# An antibody Fv against Rickettsia RelE

How can an antibody cover hydrophobic side chains while accommodating the charges beside them? This site on Rickettsia RelE, the toxin of a toxin-antitoxin system, mixes leucines and isoleucines with lysines, arginine and acidic residues. Burying the hydrocarbon is generally favorable, but stripping water from a charge is costly unless a partner replaces it.

Target sequence: MKEIILEKRIIKILDRYPENHQRKIKNKILALINNSVTNGSKLLVGYHDFYRCDIGEYRIIYCFNETTIYVILVGKGNDSEGYKLLKNIF

Starting heavy and light chains: VH: QVQLVQSGAEVKKPGASVKVSCKASHYGFMFSAFHWVRQAPGQGLEWMGRIDGLLDEIKYAPRLQDRVTMTRDTSTSTVYMELSSLRSEDTAVYYCARGYNRAIDEWGQGTTVTVSS VL: DVVMTQSPLSLPVTLGQPASISCKSSQSVVFRNGKNRLNWFQQRPGQSPRRLIYEASNRASGVPDRFSGSGSGTDFTLKISRVEAEDVGVYYCMQNLQVPDTFGQGTRLEIK

This is the structural model for those sequences.
């Protein structure tokens, strides 16, 4: 069973969303433990080993290995700022 | 700045129960783990357990599992620790602490519980 | 339970001199991702503990760079390069790999 890494900065972002949305996002992230590539998961274009999955209006960018799931970004769909941050990391 | 604010000091008799509260700031409550750690006078730190918000999981120290109960209330951003069947050796400062991935990042101010006959 | 053994338990130090505290675990505290589940806390007199080091060697936010952690597996060290008066207190290592989380006995650092 994989461990989830959810950094403090992501937790702060999630905190600004409504509580019921936080719960939906939590449950989506938890589902990645058992199946890290879901039917709704897609490779992020231009980035090796980064995936996107969606829940409602939110997108979750993540990567994983055999032991660990890394939540890289969470944001609303069409968030060009999120893709800009990813390009700065890579 | 995140703060953990605990309830006030308590004096109890042997055999009673105590329930200590720990109120956290709103941010990160649903995804954080909350630990309880106690420290008897002049002694070291003893981990009592944690309640993990992300995993919806509670883990107790095996030595205490029959007497300790941890709960949380998301609507008030408060976690609770209840210790029953109190003994004199339960006299201690009780800390709540917050983190993620089993970590302890931030500590409350502590709650003194005195058990005396 | 994973037993955490600190040495020394009492550490008198002259101001400005280095200090070194050892922590040994009864079994490996390395998680499957290669990270050491080993932490260091400082407790100043009359205060709550505060985190100094996580994952054996990472300094927590706001911790001066005179504090450093090292080690892997079962053997860990906390170093203070130049002890200051504000460093007086008790230092604890803690493993958070296996339930129950366990602390060392504490090392009392005092200025002589």
């Amino acid at each position: 069973m994989k461990e989830i890494i959810l950094e403090k900065r992501i937790i702060k972002i999630l905190d600004r969303y409504p509580e019921n949305h936080q719960r939906k996002i939590k449950n989506k992230i938890l589902a990645l433990i058992n199946n890290s590539v879901t039917n709704g998961s897609k490779l992020l274009v231009g980035y090796h080993d980064f995936y996107r999955c969606d829940i409602g209006e939110y997108r979750i960018i993540y990567c994983f290995n055999e032991t660990t799931i890394y939540v890289i970004l969470v944001g609303k769909g069409n968030d060009s700022e999120g893709y800009k941050l990813l390009k700065n990391i890579f | 700045q995140v703060q953990l604010v605990q309830s006030g000091a308590e004096v109890k008799k042997p055999g009673a129960s105590v329930k200590v509260s720990c109120k956290a700031s709103h941010y990160g409550f649903m995804f954080s783990a909350f630990h309880w750690v106690r420290q008897a006078p002049g002694q070291g730190l003893e981990w009592m357990g944690r309640i993990d918000g992300l995993l919806d999981e509670i883990k107790y120290a095996p030595r205490l599992q029959d007497r300790v109960t941890m709960t949380r209330d998301t609507s008030t951003s408060t976690v609770y620790m209840e210790l029953s069947s109190l003994r004199s050796e339960d006299t201690a400062v009780y800390y709540c602490a917050r983190g993620y991935n089993r970590a302890i990042d931030e500590w409350g101010q502590g709650t003194t519980v005195t058990v005396s006959s | 339970d994973v037993v955490m053994t600190q040495s020394p338990l009492s550490l008198p130090v002259t101001l400005g001199q280095p200090a070194s505290i050892s922590c040994k675990s009864s079994q490996s505290v390395v998680f499957r991702n290669g990270k050491n589940r080993l932490n260091w806390f400082q407790q100043r007199p009359g205060q709550s503990p505060r985190r100094l080091i996580y994952e054996a060697s990472n300094r927590a936010s706001g911790v001066p760079d005179r504090f450093s952690g090292s080690g892997s597996g079962t053997d860990f060290t906390l170093k203070i390069s130049r002890v200051e008066a504000e460093d007086v207190g008790v230092y604890y290592c803690m493993q958070n790999l296996q339930v129950p989380d366990t602390f060392g006995q504490g090392t009392r650092l005092e200025i002589k």

Every statement about binding comes from scoring a predicted interface, so structures and outcomes are computed, not measured. Numbering is sequential along each chain, without an antibody numbering scheme. Each design edits the running best, initially the starting Fv.

## CDR-H1 and CDR-L1

What does heavy G28L do?

Prediction: The design scores below the start, which remains the running best. Heavy G28 hydrogen-bonds through its backbone to target D15. With leucine the complex cannot be modelled reliably, so a need for glycine's small size or flexibility is only an inference.

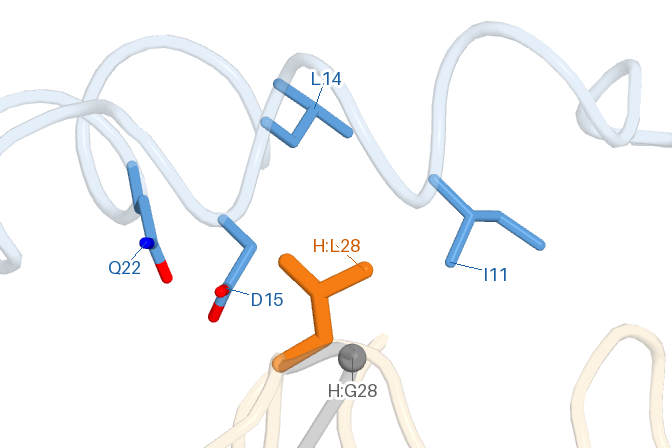
Heavy G28L, with the old residue in gray, the new in orange, and target I11, L14, D15 and Q22 in blue. Each close-up shows one of several predicted models, with close polar atoms joined by dashes; the description keeps to bonds found in a majority of the models.

How do heavy M30L and F31W fare together?

Prediction: They score above the start, and both are carried forward. Heavy L30 lies against target E19, Q22 and R23, as methionine does. Heavy W31 keeps phenylalanine's contacts with target L6, I11, L14, Q22 and K26, reaches I25 and I29, and hydrogen-bonds to Q22. Its larger ring and NH donor plausibly suit a hydrophobic patch with a polar edge, though neither edit is tested alone.

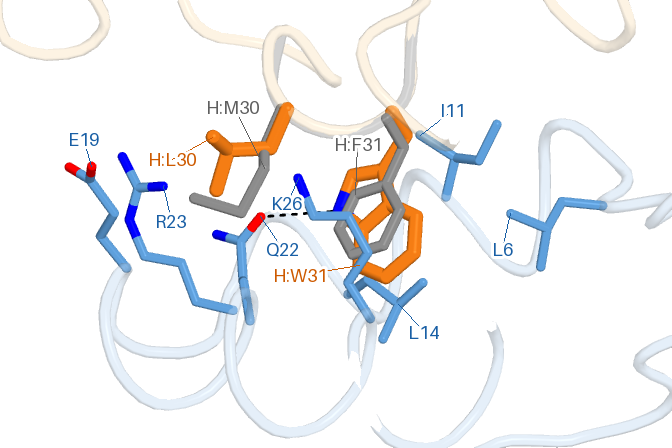
Heavy M30L and F31W with target L6, I11, L14, E19, Q22, R23 and K26.

What follows from heavy W31E with light R32A?

Prediction: Binding is expected to be far weaker, and neither edit is kept. In the running best, heavy W31 covers the hydrophobic patch and light R32 rests on target T67. The variant has no dependable pose, but a carboxylate among leucines and isoleucines would probably be costly.

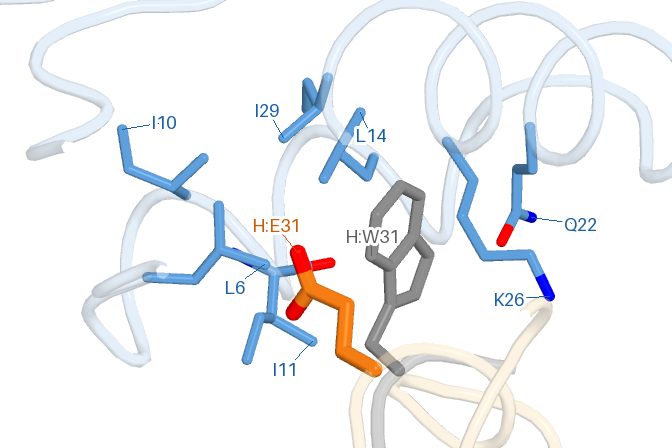
Heavy W31E, laid onto the earlier design's pose, with target L6, I11, L14, Q22, K26 and I29.

And heavy W31F with light R32L?

Prediction: This pair scores far below the running best and is dropped. Phenylalanine lacks tryptophan's reach and its donor for target Q22, while leucine removes a charge near target T67. The new pose is uncertain, and since the start docks with heavy F31, the smaller ring may not be the whole explanation.

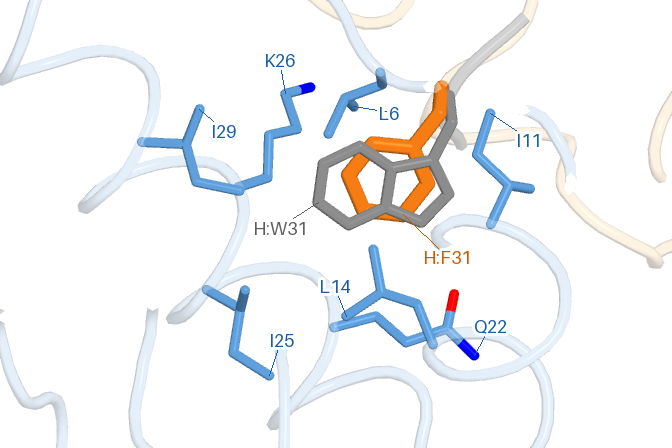
Heavy W31F with target L6, I11, L14, Q22, I25, K26 and I29.

## CDR-H2 and CDR-H3

What happens with heavy L54M and D56W?

Prediction: The design is predicted to bind far more weakly, so the running best stands. Heavy M54 keeps leucine's contacts with target I4, L6, K26 and L30. Heavy W56 trades a salt bridge to target K26 for packing against R23 and K26. The lost charge pair or added bulk may hurt, but the methionine could also contribute.

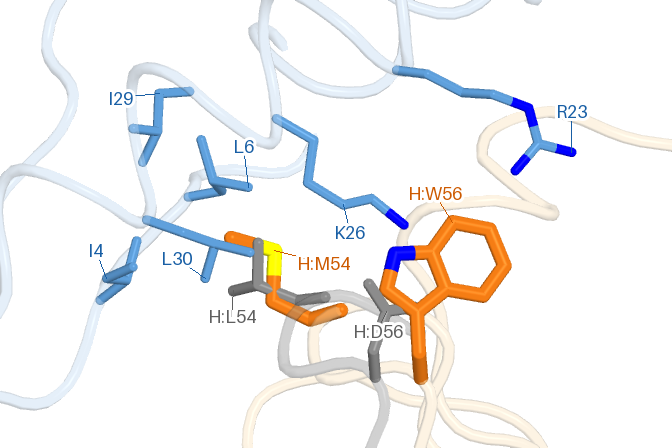
Heavy L54M and D56W with target I4, L6, R23, K26, I29 and L30.

Where do heavy D56A and D105T leave the design?

Prediction: It scores far below the running best, and both aspartates stay. Heavy D56 pairs with target K26, while heavy D105 grazes target K8. Removing both acids may reduce attraction to these lysines, although no trustworthy structure confirms this.

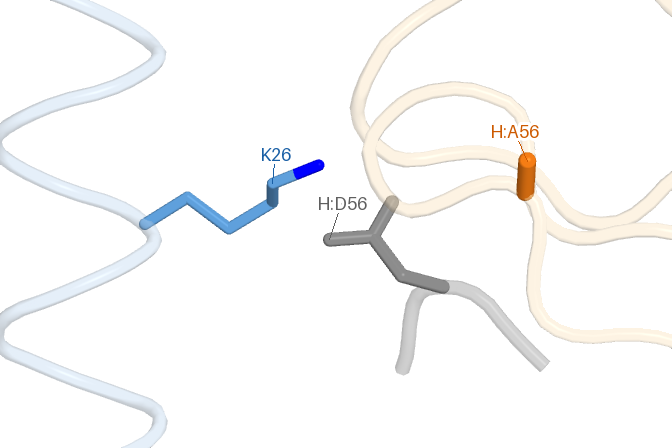
Heavy D56A, laid onto the earlier design's pose, with target K26.

What does heavy L55Y do?

Prediction: Tighter binding is predicted, and this becomes the running best. Heavy L55 only brushes target L30 and I33. Tyrosine packs against target I4 and I33 and hydrogen-bonds to the I4 backbone. A ring tipped with a hydroxyl seems well matched to hydrophobic side chains beside an accessible strand backbone.

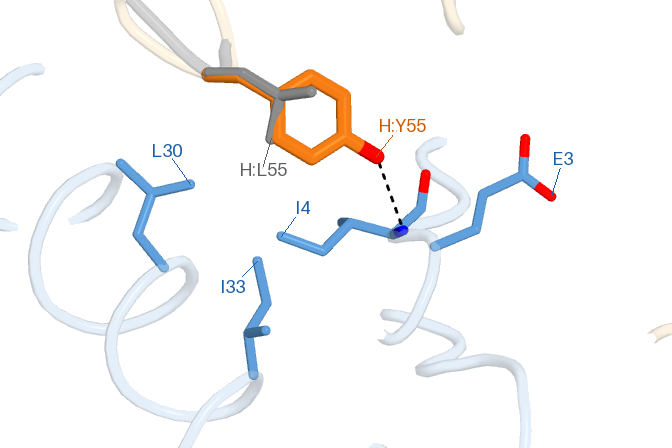
Heavy L55Y with target E3, I4, L30 and I33.

## CDR-L1, CDR-H1 and CDR-H3

How does light N33T compare?

Prediction: It scores about level with the running best and is not adopted. Asparagine and threonine both skim target E3, T67 and T68, so exchanging these small polar residues probably alters little.

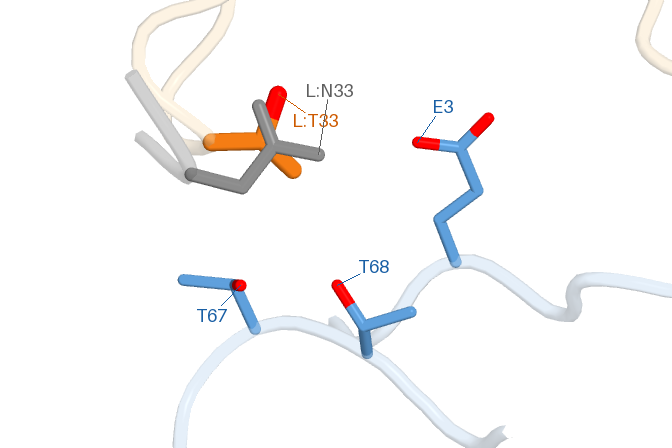
Light N33T with target E3, T67 and T68.

What about light F31I?

Prediction: Modelled binding is essentially unchanged, and light F31 stays. Its ring lies against target E3, which isoleucine scarcely reaches. That contact between hydrocarbon and an acidic residue appears to contribute little.

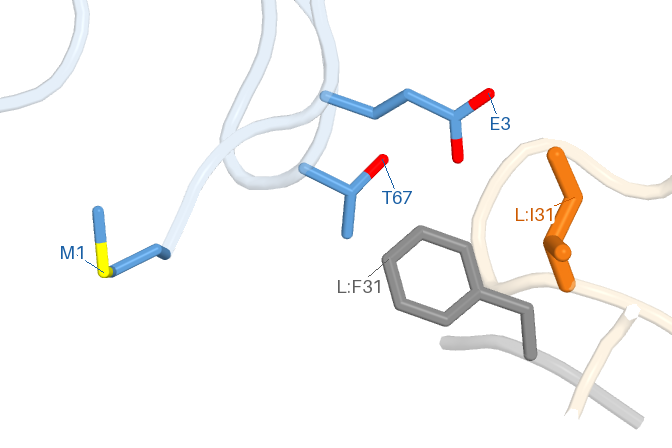
Light F31I with target M1, E3 and T67.

What comes of heavy G28H with light R32A?

Prediction: The pair scores below the running best and is set aside. Heavy H28 touches target D15 but loses glycine's backbone hydrogen bond. Light A32 still meets target T67 but loses arginine's bond to the M1 backbone. Either loss could matter, and the result is consistent with heavy G28L.

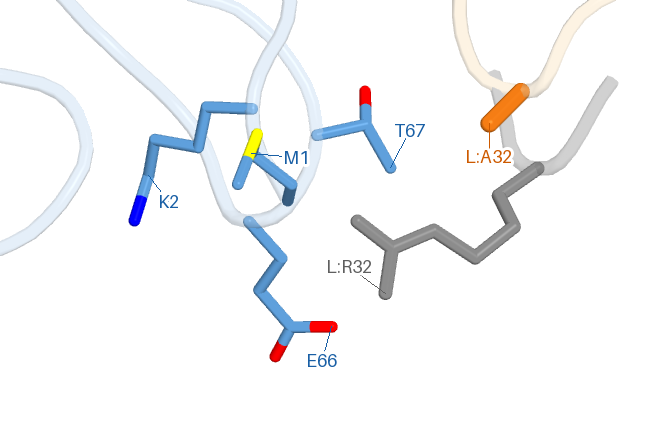
Light R32A with target M1, K2, E66 and T67.

How do heavy W31V and R102Y fare?

Prediction: The design is expected to bind more weakly, and neither edit is retained. Heavy V31 reaches target L6, I11 and K26 but gives up L14, Q22, I25 and I29. Heavy R102 has no stable target contact, and its replacement only grazes target M1. An underfilled hydrophobic patch is a plausible cause, though the edits are not separated.

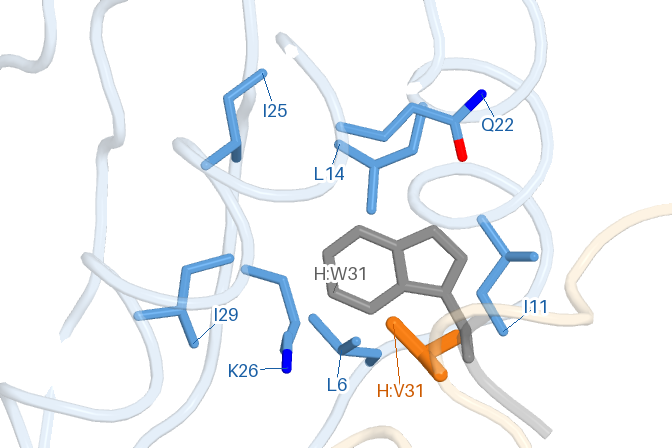
Heavy W31V with target L6, I11, L14, Q22, I25, K26 and I29.

## CDR-H2 around target K26

What happens with heavy G53L and D56Y?

Prediction: This design scores above the running best and replaces it. Heavy L53 preserves glycine's backbone hydrogen bond to target K26. Heavy Y56 exchanges the salt bridge for packing against target K26 and L30 and a hydrogen bond to N27. Elsewhere, heavy L30 gains a backbone bond to target K26, and heavy R72 no longer sits near that lysine, possibly easing repulsion. This comparison alone cannot apportion the gain.

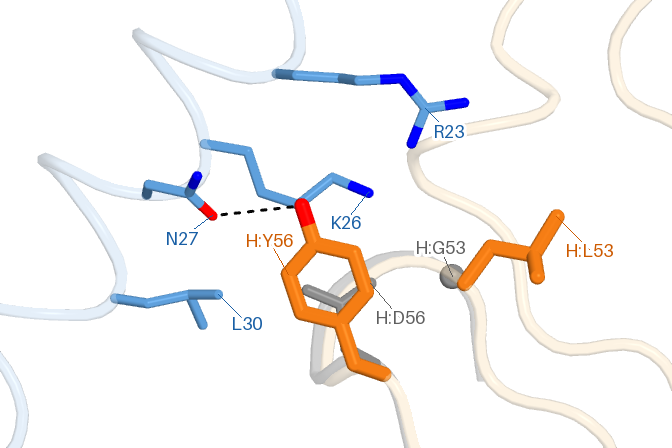
Heavy G53L and D56Y with target R23, K26, N27 and L30.

What does heavy Y55W do?

Prediction: Far weaker binding is predicted, so tyrosine stays. Tryptophan still contacts target I4, L30 and I33 and adds E3, but the hydrogen bond to the I4 backbone disappears. Leucine also lacks that bond, suggesting that the placed hydroxyl matters more than bulk.

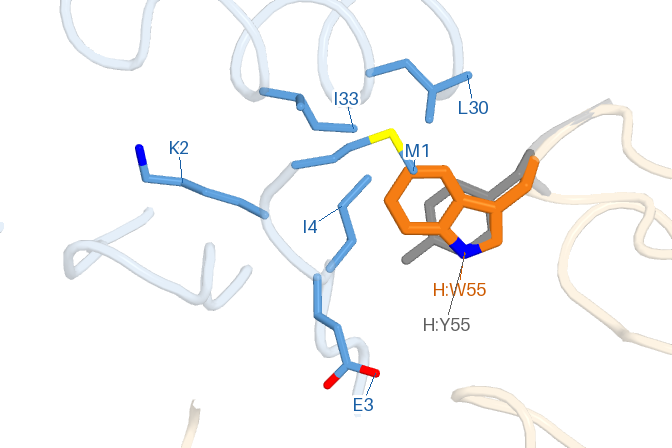
Heavy Y55W with target M1, K2, E3, I4, L30 and I33.

What about the reversal heavy Y56D?

Prediction: The design scores about the same, and heavy Y56 is retained. Aspartate loses tyrosine's contacts with target K26, N27 and L30 without restoring the salt bridge. Those contacts therefore seem dispensable, pointing to heavy G53L as the likelier source of the earlier gain, although its own contacts do not explain why.

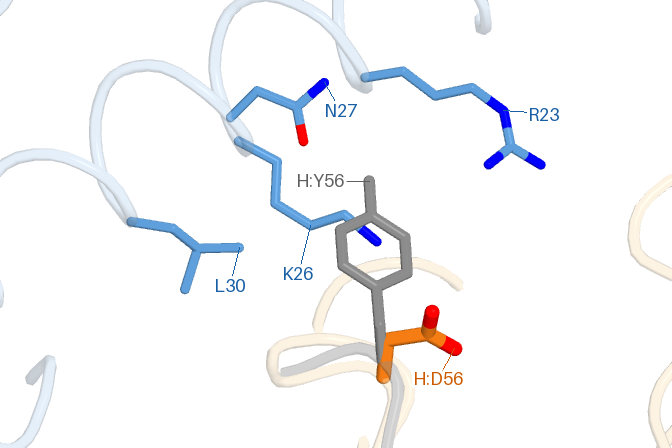
Heavy Y56D with target R23, K26, N27 and L30.

## CDR-H3 and CDR-L1

What follows from heavy Y100D with light N33Q?

Prediction: The pair scores below the running best and is not kept. Heavy Y100 rests against target K8 and I11, whereas aspartate hardly meets K8. Light N33 contacts target T67, while glutamine only skims N65, T67, T68 and Y70. Looser packing at either position may be responsible, and the new acid forms no compensating salt bridge.

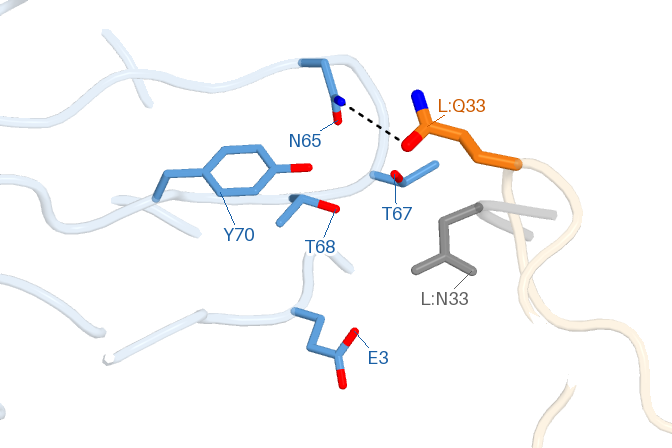
Light N33Q with target E3, N65, T67, T68 and Y70.

## The whole interface

The best design overall carries heavy M30L, F31W, G53L, L55Y and D56Y, with the light chain unchanged. It scores far above the start, and its interface is predicted with moderate confidence.

Final sequences: VH: QVQLVQSGAEVKKPGASVKVSCKASHYGFLWSAFHWVRQAPGQGLEWMGRIDLLYYEIKYAPRLQDRVTMTRDTSTSTVYMELSSLRSEDTAVYYCARGYNRAIDEWGQGTTVTVSS VL: DVVMTQSPLSLPVTLGQPASISCKSSQSVVFRNGKNRLNWFQQRPGQSPRRLIYEASNRASGVPDRFSGSGSGTDFTLKISRVEAEDVGVYYCMQNLQVPDTFGQGTRLEIK

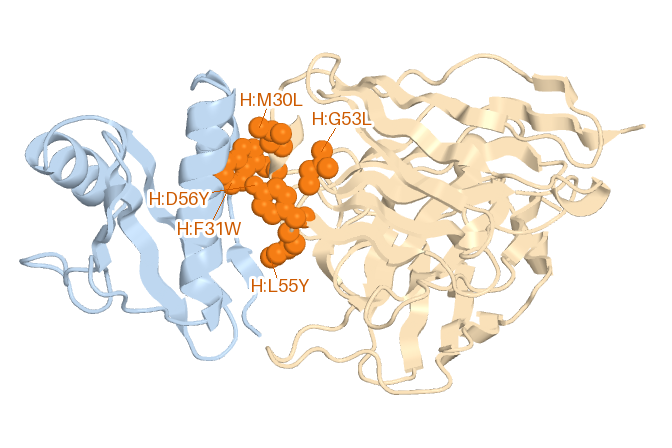
The final complex, with the target pale blue, the binder pale orange, and side chains that differ from the start as orange spheres.

The predictions favor aromatic side chains that combine hydrophobic packing with a hydrogen bond. Heavy Y55, bonded to the target I4 backbone, has the most direct support. Heavy W31, spanning the hydrophobic patch and bonded to target Q22, is supported only by paired edits. Leucine appears preferred at heavy 53 and is accommodated at heavy 30.

They also favor keeping glycine at heavy 28 beside target D15 and, less certainly, heavy Y100, heavy D105 and light R32. Light 31 and 33 each tolerate a modest swap, and heavy 56 accepts tyrosine or aspartate once heavy L53 is present. The changes to avoid are bulk at heavy 28, a smaller or acidic residue at heavy 31, tryptophan at heavy 55, and replacing both heavy D56 and D105 with small neutral side chains.